Side-chain changes in a minibinder against a molybdenum ABC transporter ATP-binding protein

The target, a molybdenum ABC transporter ATP-binding protein from Colwelliaceae, is represented by the sequence: MIKAKFKVAHQTPQSNNFSLDIDISIPSQGITAIFGHSGSGKTTLLRCIAGLEKSVVGHLEVSQQIWQSESFCLKTYKRPIGYVFQEASLFEHLTADENLTFAMKRAEHEVSKAHYEKIVSVLGIQTILTRYPSELSGGERQRVAIARALLVQPKILLMDEPLASLDNARKKEILPYLERLQASFDIPILYVSHSLDEVARLADHVVVLEAGSVKAQGELSKIFSTLEYSSYFEQGTGVIIKGSVVEKDQTWHLMKVSFAGGELWLSDNSEKIGEEVRVRILAKDVSLALSNHSDSSIANRFQGEVVEIAKEEGSPIVLVRLKVGNEYVIARLTGKSLASLGLSEGAHCWAQIKSVAIVH

The starting binder has 78 residues: SKDKEKKELKKILKKFLDDDVSDEEIEEYIKAILDYAKTGNLKAFEKLDDRMKDVLNVDMLQEIIFIFKKKIKEDDDD

Computed backbone of the complex, before any changes:
């Protein structure tokens, strides 16, 4: 666990005084997302960890080494970090390979040939190594920048909205490579984003920031399924379910995924039978019925028990959390619909989810 | 202008440099960065790296150059 504790005060001509008051614990490996709106303190938190914030008071320990305490602040350039900025920045007079080689010369320890080849393979940049940055797409530049950040052999990788400057097509191209990072390397990755889609796809742990303070932190699936926190996720409220591919339907290009609540049919993809998959079911895509309706276009139907109902005063919206086997789903309804169904805690009903609505 | 570029680069550098870097050192870094940013040649890059390897990591050095070049490009377009 990385312990990060910071207090920061900012004053700028364009904004009110800003303060950051953070006390978080970050897993020592895997992707931890820092999620929040613009101005929530996400970038300031990364800058605190990197040692770039001048008026910070706090405590930071990474890899059992104190980087900051009351009496000590490790200089920025001595912190073994990789830092991926929002817009990919590469030395334009160097090819992609030369950008990587430059970083390797600055690494504390010699980078083995095997380690270099692993990073190149994980980020899928083998075929672009001889190109100059001007010859690369934004997504390709970002993958090279991530590779460069990893080649300095950091103890932590910091990523500040790394996909924000990319269009949707480029985001779809780079996301699979980012998913492979946490399985491929044993270092903590902090991923700053305001995009819930990115957080849901990439992270196992989340820190929710608002107005410079921590509003929630913990395992992603638990935080997402906790109705108390749903206001931070708005239209993106939903659940993350892990399962295994158990069947393929080649006629209709669908796959069946087994999870702790049953089986789901969803669009087929590159995953093979036996592979683990992460699926996201948005609350807005779950409808409820009192009986099992097999005469509709909805293929995924599960009986569950209502375990929690949350409503905001004055809002037409109600969230219903259902237990389905050993898993949970959340449905977003109008209060009128809930009342018409007569549902209360303890009631049983059917959750209905279209196969095309499931995200993976 | 040369003075505008130096002022902008000093502003950028102060966001990345430790507090104990002197104004004299900052002026040396500005000069090295300007030489590289204007020429893009390997010799200027090697001088820049030699001056800055003990004050900035790779990612931060490149980000400073990127921000600066972007600011120059925006000013030329205006």
């Amino acid at each position: 666990m990385i312990k990060a504790k910071f207090k920061v005060a900012h004053q700028t001509p364009q904004s009110n005084n800003f303060s950051l008051d953070i006390d978080i614990s970050i897993p020592s490996q895997g992707i931890t997302a820092i999620f929040g709106h613009s101005g929530s303190g996400k970038t300031t938190l990364l800058r605190c960890i990197a040692g770039l914030e001048k008026s910070v008071v706090g405590h930071l320990e990474v890899s059992q080494q104190i980087w900051q305490s009351e009496s000590f602040c490790l200089k920025t350039y001595k912190r073994p970090i990789g830092y991926v900025f929002q817009e990919a920045s590469l030395f334009e007079h160097l090819t992609a390979d030369e950008n990587l080689t430059f970083a390797m010369k600055r690494a504390e320890h010699e980078v083995s040939k095997a380690h270099y080849e692993k990073i190149v393979s994980v980020l899928g940049i083998q075929t672009i190594l001889t190109r100059y940055p001007s010859e690369l797409s934004g997504g390709e530049r970002q993958r090279v920048a991530i590779a460069r950040a990893l080649l300095v052999q950091p103890k932590i990788l910091l990523m500040d909205e790394p996909l924000a400057s990319l269009d949707n097509a480029r985001k779809k191209e780079i996301l699979p490579y980012l998913e492979r990072l946490q399985a491929s390397f044993d270092i903590p990755i902090l991923y700053v984003s305001h995009s819930l889609d990115e957080v849901a796809r990439l992270a196992d742990h989340v820190v929710v920031l608002e107005a410079g303070s921590v509003k929630a932190q913990g395992e992603l699936s638990k935080i997402f399924s906790t109705l108390e926190y749903s206001s931070y996720f708005e239209q993106g409220t939903g659940v993350i379910i892990k399962g295994s591919v158990v069947e393929k339907d080649q006629t209709w290009h669908l796959m069946k995924v087994s999870f702790a609540g049953g089986e789901l049919w969803l669009s087929d993809n590159s995953e093979k039978i036996g592979e683990e998959v992460r699926v996201r079911i948005l609350a807005k895509d779950v409808s409820l019925a009192l009986s099992n309706h097999s005469d509709s276009s909805i293929a995924n139907r599960f009986q569950g028990e209502v375990v929690e109902i949350a409503k905001e005063e004055g809002s037409p919206i109600v969230l219903v959390r259902l237990k389905v086997g050993n898993e949970y789903v959340i449905a977003r309804l109008t209060g009128k619909s809930l009342a018409s169904l007569g549902l209360s805690e303890g009631a049983h009903c059917w959750a209905q989810i279209k196969s095309v609505a499931i995200v993976h | 202008s040369k003075d505008k570029e130096k002022k902008e680069l000093k502003k950028i550098l102060k966001k990345f440099l430790d507090d104990d870097v002197s104004d004299e050192e900052i002026e040396e870094y500005i000069k090295a960065i300007l030489d590289y940013a204007k020429t893009g040649n390997l010799k200027a890059f090697e001088k820049l790296d030699d001056r800055m390897k003990d004050v900035l990591n790779v990612d931060m050095l490149q980000e400073i150059i990127f921000i600066f070049k972007k600011k120059i490009k925006e000013d030329d377009d205006d």

All structures and binding effects here are computed, not measured, and may be mistaken.

The site combines hydrophobic surface, from target Leu52, Phe85, Phe91 and Phe102, with the basic side chains of Lys54, Lys75, Arg106 and Arg148. The binder's fourth helix supplies much of the interface, while the end of its first helix and the following loop lie by target Leu52 and Lys54, and its middle helices reach target His93 and Phe102. Each step changes the incumbent, the best binder so far, and is compared with it.

In the first step, L17M, L56F and D59N together are predicted to be strongly affinity-reducing. In the incumbent, binder Asp59 forms a salt bridge with target Arg148 and a hydrogen bond to the backbone of target Tyr83. Asparagine removes the charge, a plausible cause, but the variant cannot be placed reliably and the three changes are not separable.

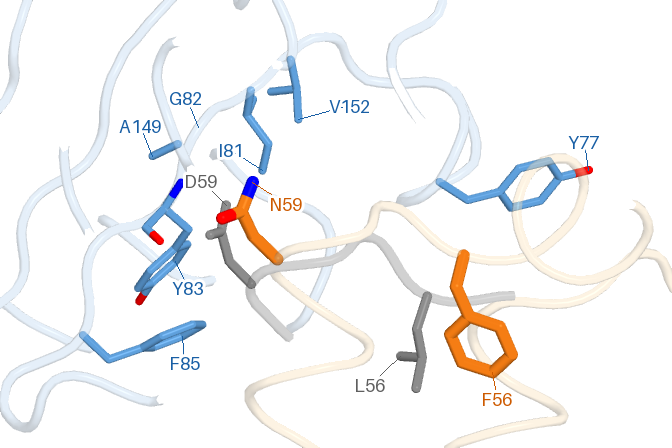
D59N and L56F near target Tyr77, Tyr83 and Ala149, with old side chains gray, new ones orange and target residues blue. Here and below, any dashes link polar atoms that lie close in one sampled model; the discussion ignores those that don't recur across predictions.

Consider next F16M, I65V and K70R. Relative to the incumbent, predicted affinity is lowered. The binder sits differently: its residue 16 leaves target Leu52 and Phe85 for Phe91 and His93, residue 65 loses target Phe91, and residue 70 trades a salt bridge with target Glu87 for contact with Tyr77. The smaller hydrophobic side chains may hold the original arrangement less well.

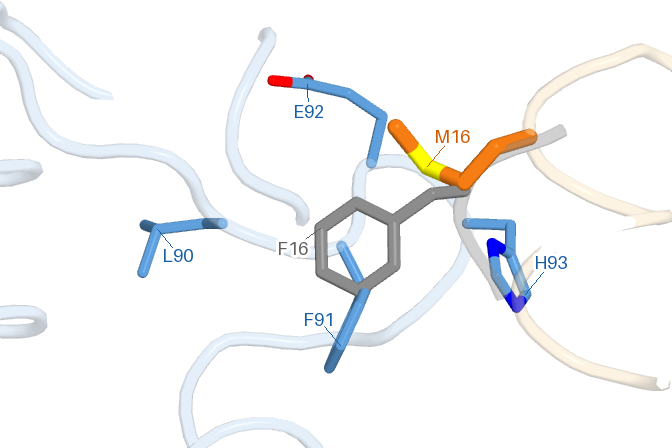
F16M near target Phe91 and His93, with the old binder superposed on the new pose.

With F16T alone, predicted binding deteriorates sharply. Binder Phe16 rests against target Leu52 and Phe85, whereas threonine only grazes Leu52. A short, polar side chain seems unable to cover this hydrophobic patch.

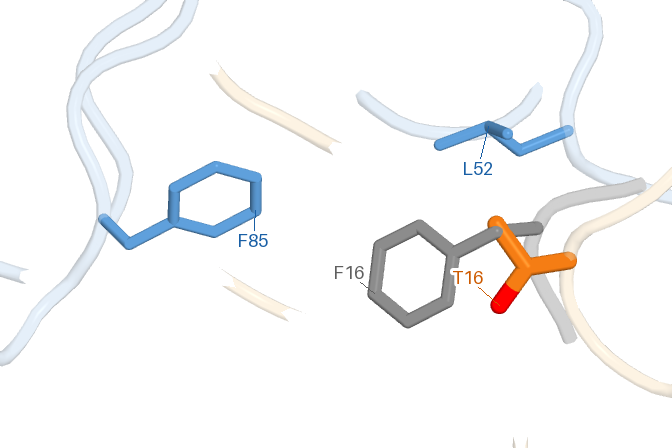
F16T beside target Leu52 and Phe85.

The combination K53R, L61Y and K70R is modelled as affinity-reducing. Binder Arg70 keeps the salt bridge to target Glu87, and Tyr61 reaches target Phe102 as well as Phe91. Binder Arg53 gains a backbone hydrogen bond with target Arg106 but brings like charges together, and binder Gln62 loses target Leu90. These costs may outweigh the added packing.

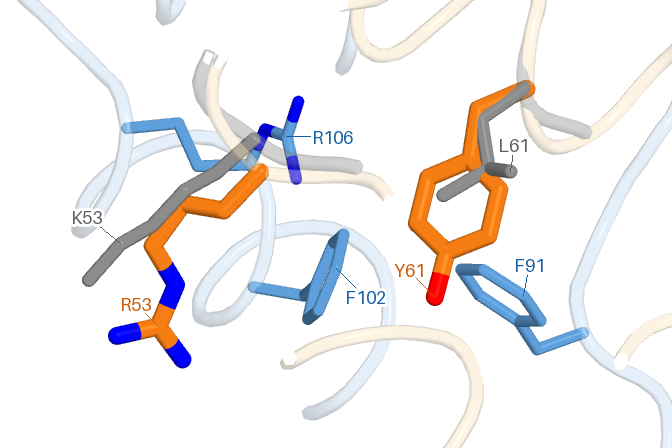
L61Y and K53R with target Phe91, Phe102 and Arg106.

For K15Q, F16Y and L61Y, expected affinity is lowered. Binder residue 15 keeps its backbone hydrogen bond with target Arg47, but Tyr16 retains only target Phe85, losing Leu52. Binder Tyr61 spreads over target Phe91, Phe102 and Arg106 while nearby hydrogen bonds rearrange, which suggests that the larger ring disturbs its neighbours.

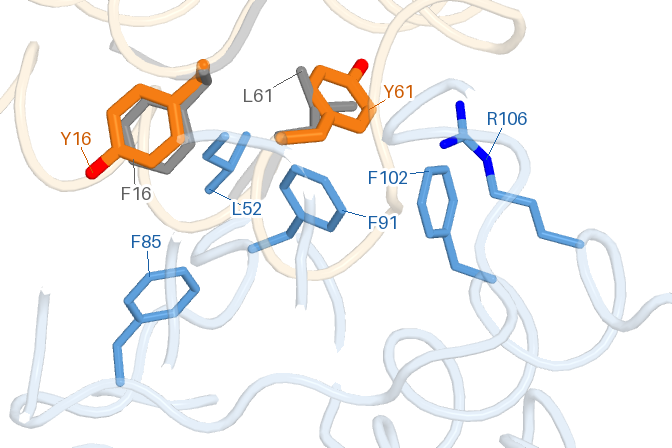
L61Y and F16Y with target Leu52, Phe85, Phe91, Phe102 and Arg106.

With D59T, computed binding deteriorates greatly. No dependable model of the complex emerges. Threonine is uncharged and branched, and presumably cannot reproduce aspartate's bonds to target Arg148 and Tyr83. This single change shows how sensitive binder position 59 is.

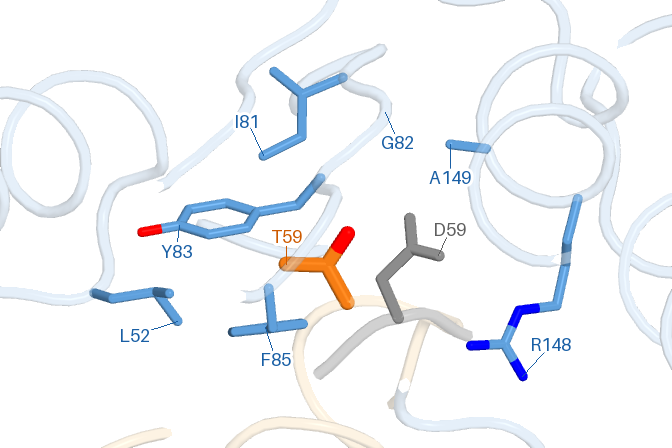
D59T among target Tyr83, Arg148 and Ala149.

D59E is predicted to be an affinity-reducing change. Glutamate keeps the charge and still lies against target Tyr83 and Ala149, but both the Arg148 salt bridge and the Tyr83 hydrogen bond disappear. One extra methylene apparently misplaces the carboxylate, although the penalty is milder than for threonine.

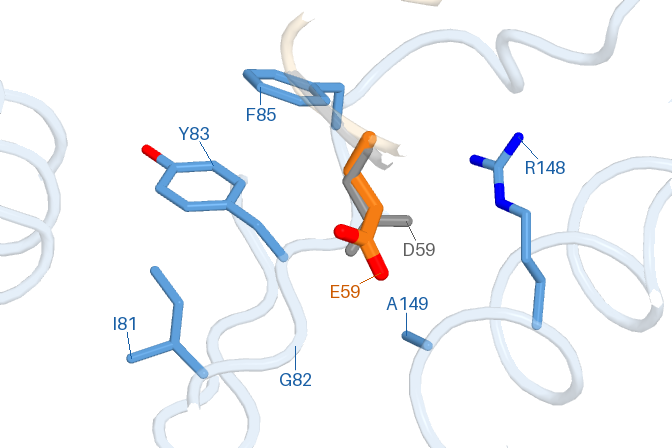
D59E among target Tyr83, Arg148 and Ala149.

Consider G40M. Relative to the incumbent, predicted affinity is raised. Binder Gly40, in a loop, scarcely reaches target His93, whereas methionine lies against target Glu92 and probably buries more surface. The hydrogen bond to target Ser89 also passes from binder Glu63 to Gln62. This variant replaces the starting design as the incumbent.

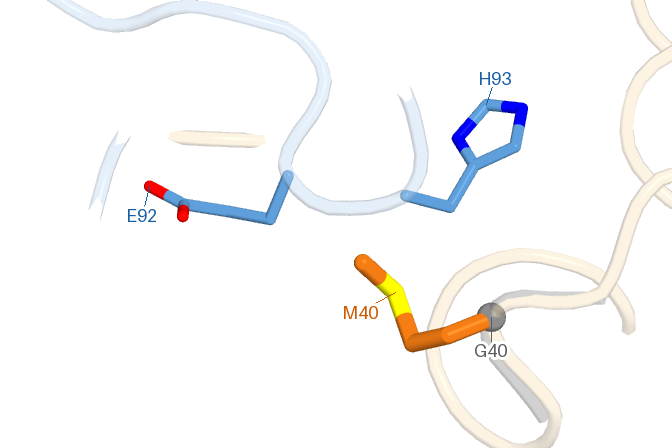
G40M beside target Glu92 and His93.

With K53G, V55T and E63S, modelled binding deteriorates severely. Binder Lys53 and Val55 make only glancing contacts in the incumbent, while Glu63 lies against target Phe85. Serine may be too short for that packing, and glycine may loosen the third helix, but the variant's placement is too uncertain to tell.

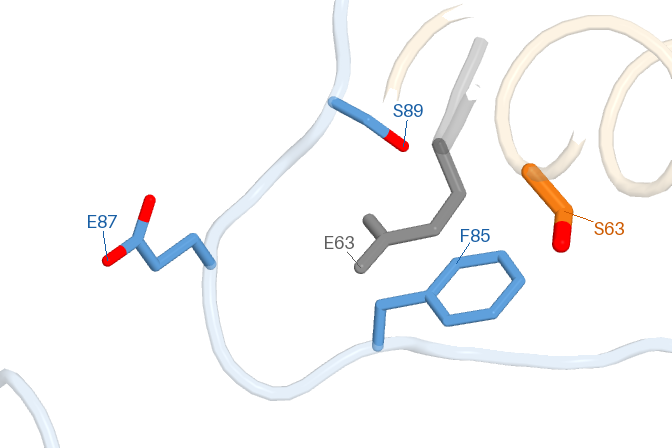
E63S near target Phe85, Glu87 and Ser89.

The set D18P, M40Q and F45L is computed to be roughly affinity-neutral. Binder Pro18 loses the hydrogen bond to target Thr76, Gln40 only brushes target Glu92 and His93, and Leu45 keeps target Phe91 and Phe102 while releasing His93 and Leu94. The contacts do not explain why these losses cost so little. The incumbent stays.

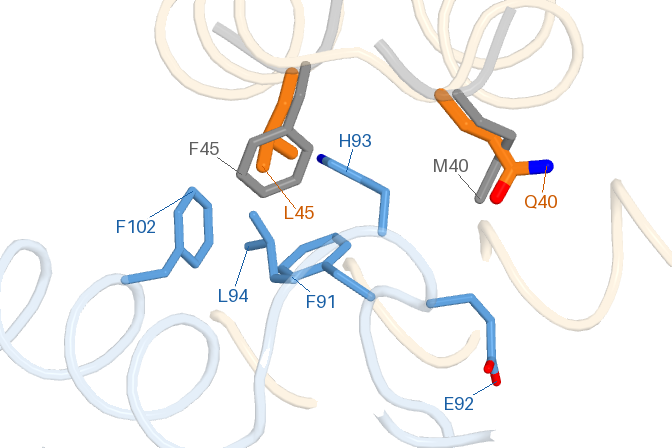
F45L and M40Q with target Phe91, Glu92, His93, Leu94 and Phe102.

For E63D, predicted affinity is greatly lowered. Binder Glu63 contacts target Phe85, and shortening it leaves no trustworthy binding geometry. Since the charge is unchanged, reach probably matters here, a reading consistent with the earlier serine variant.

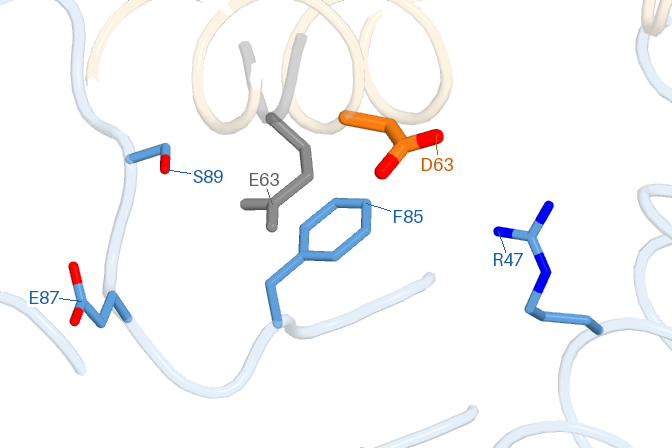
E63D near target Arg47, Phe85, Glu87 and Ser89.

With D19E, expected binding holds about steady. The longer side chain still touches target Lys54 but loses the salt bridge, suggesting that this ion pair contributes little. The change is not carried forward.

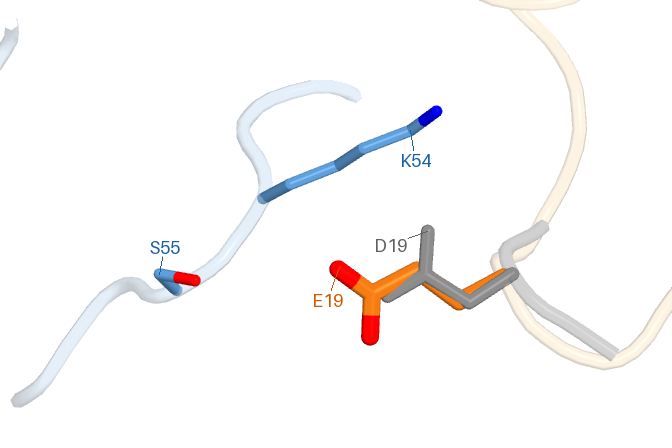
D19E beside target Lys54 and Ser55.

F66L is modelled as an affinity-reducing change. Binder Phe66 covers target Glu87 and Ser89, while leucine reaches only Ser89. Elsewhere, binder Phe16 loses target Leu52 and binder Tyr36 loses target His93, despite gains at binder Asp18 and Met40. The broad ring may help to seat the whole binder.

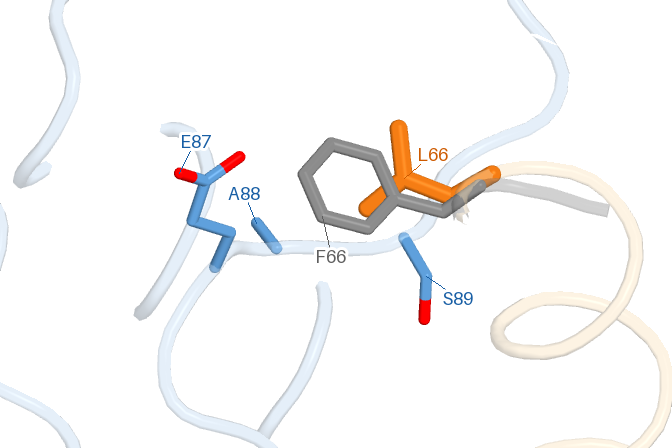
F66L beside target Glu87, Ala88 and Ser89.

Consider V55E, Q62K and F66H. Predicted affinity falls far below the incumbent's. Binder Gln62 hydrogen-bonds to target Ser89 and the backbone of Leu90 and Phe91, and lies against target Arg148, which could repel a lysine. Binder Phe66 is also replaced, and without a credible complex the cause remains open.

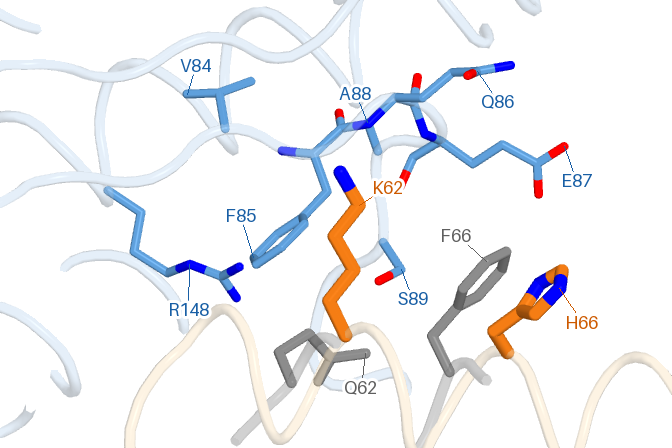
Q62K and F66H near target Glu87, Ser89 and Arg148, with the variant superposed on the earlier design's pose.

With K15R, F16Y and L61Y, computed binding deteriorates sharply. Binder Arg15 keeps the backbone bond with target Arg47, Tyr16 keeps both hydrophobic partners, and Tyr61 adds a hydrogen bond to target Arg106. Binder Val58 loses target Arg148 and binder Gln62 loses target Ser89, but these shifts hardly explain so large a decline.

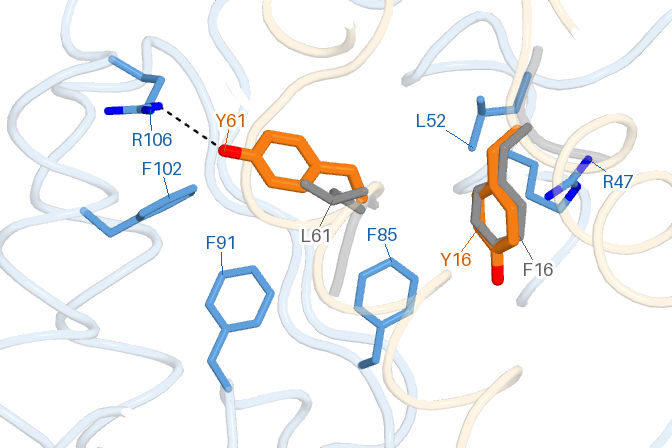
L61Y and F16Y with target Arg47, Leu52, Phe85, Phe91, Phe102 and Arg106.

Together, N57T, Q62A and E63H are predicted to be affinity-enhancing. Binder Thr57 settles against target Thr76. Binder Ala62 gives up glutamine's hydrogen bonds but still touches target Ser89 and Phe91, while binder His63 lies against target Phe85 and Ser89 and hydrogen-bonds to the latter. Binder Met40, Lys53 and Asp54 also gain packing with target His93, Arg106 and Tyr77, respectively. A small residue beside a polar ring may let the helix fit more closely, though no single change can be credited. All three are kept.

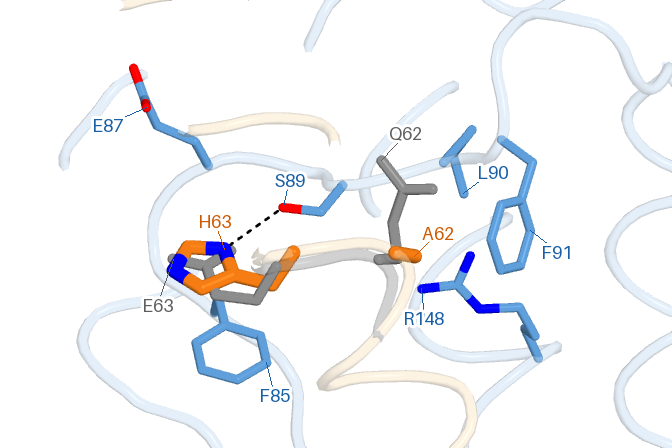
Q62A and E63H with target Phe85, Ser89, Phe91 and Arg148.

The best design overall carries G40M, N57T, Q62A and E63H, has a confidently modelled interface, and is predicted to bind far better than the start: SKDKEKKELKKILKKFLDDDVSDEEIEEYIKAILDYAKTMNLKAFEKLDDRMKDVLTVDMLAHIIFIFKKKIKEDDDD

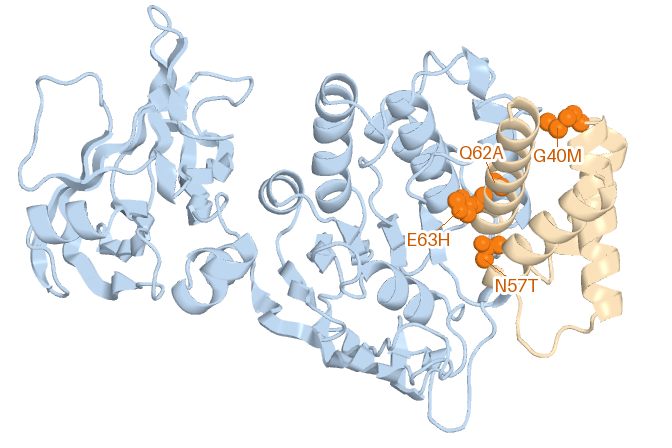
The final complex, with the target pale blue, the binder pale orange and side chains that differ from the start as orange spheres.

Against this target, the predictions favor an interface built on the binder's fourth helix. Its clearest requirement is aspartate at 59, paired with target Arg148 and the Tyr83 backbone. They also favor phenylalanine at binder position 16, over target Leu52 and Phe85, and at 66, over target Glu87 and Ser89. Binder position 63 appears to need enough reach for target Phe85, as glutamate and histidine have, and methionine at 40 usefully extends the interface to target Glu92 and His93. Alanine serves at binder position 62, at least alongside Thr57 and His63, and positions 18, 19 and 45 show some tolerance.

The predictions disfavor threonine or glutamate at binder position 59, threonine at 16, aspartate at 63 and leucine at 66. Tyrosine at 16 or 61, lysine at 62 and arginine at 53 are also suspect, although each appears only alongside other changes.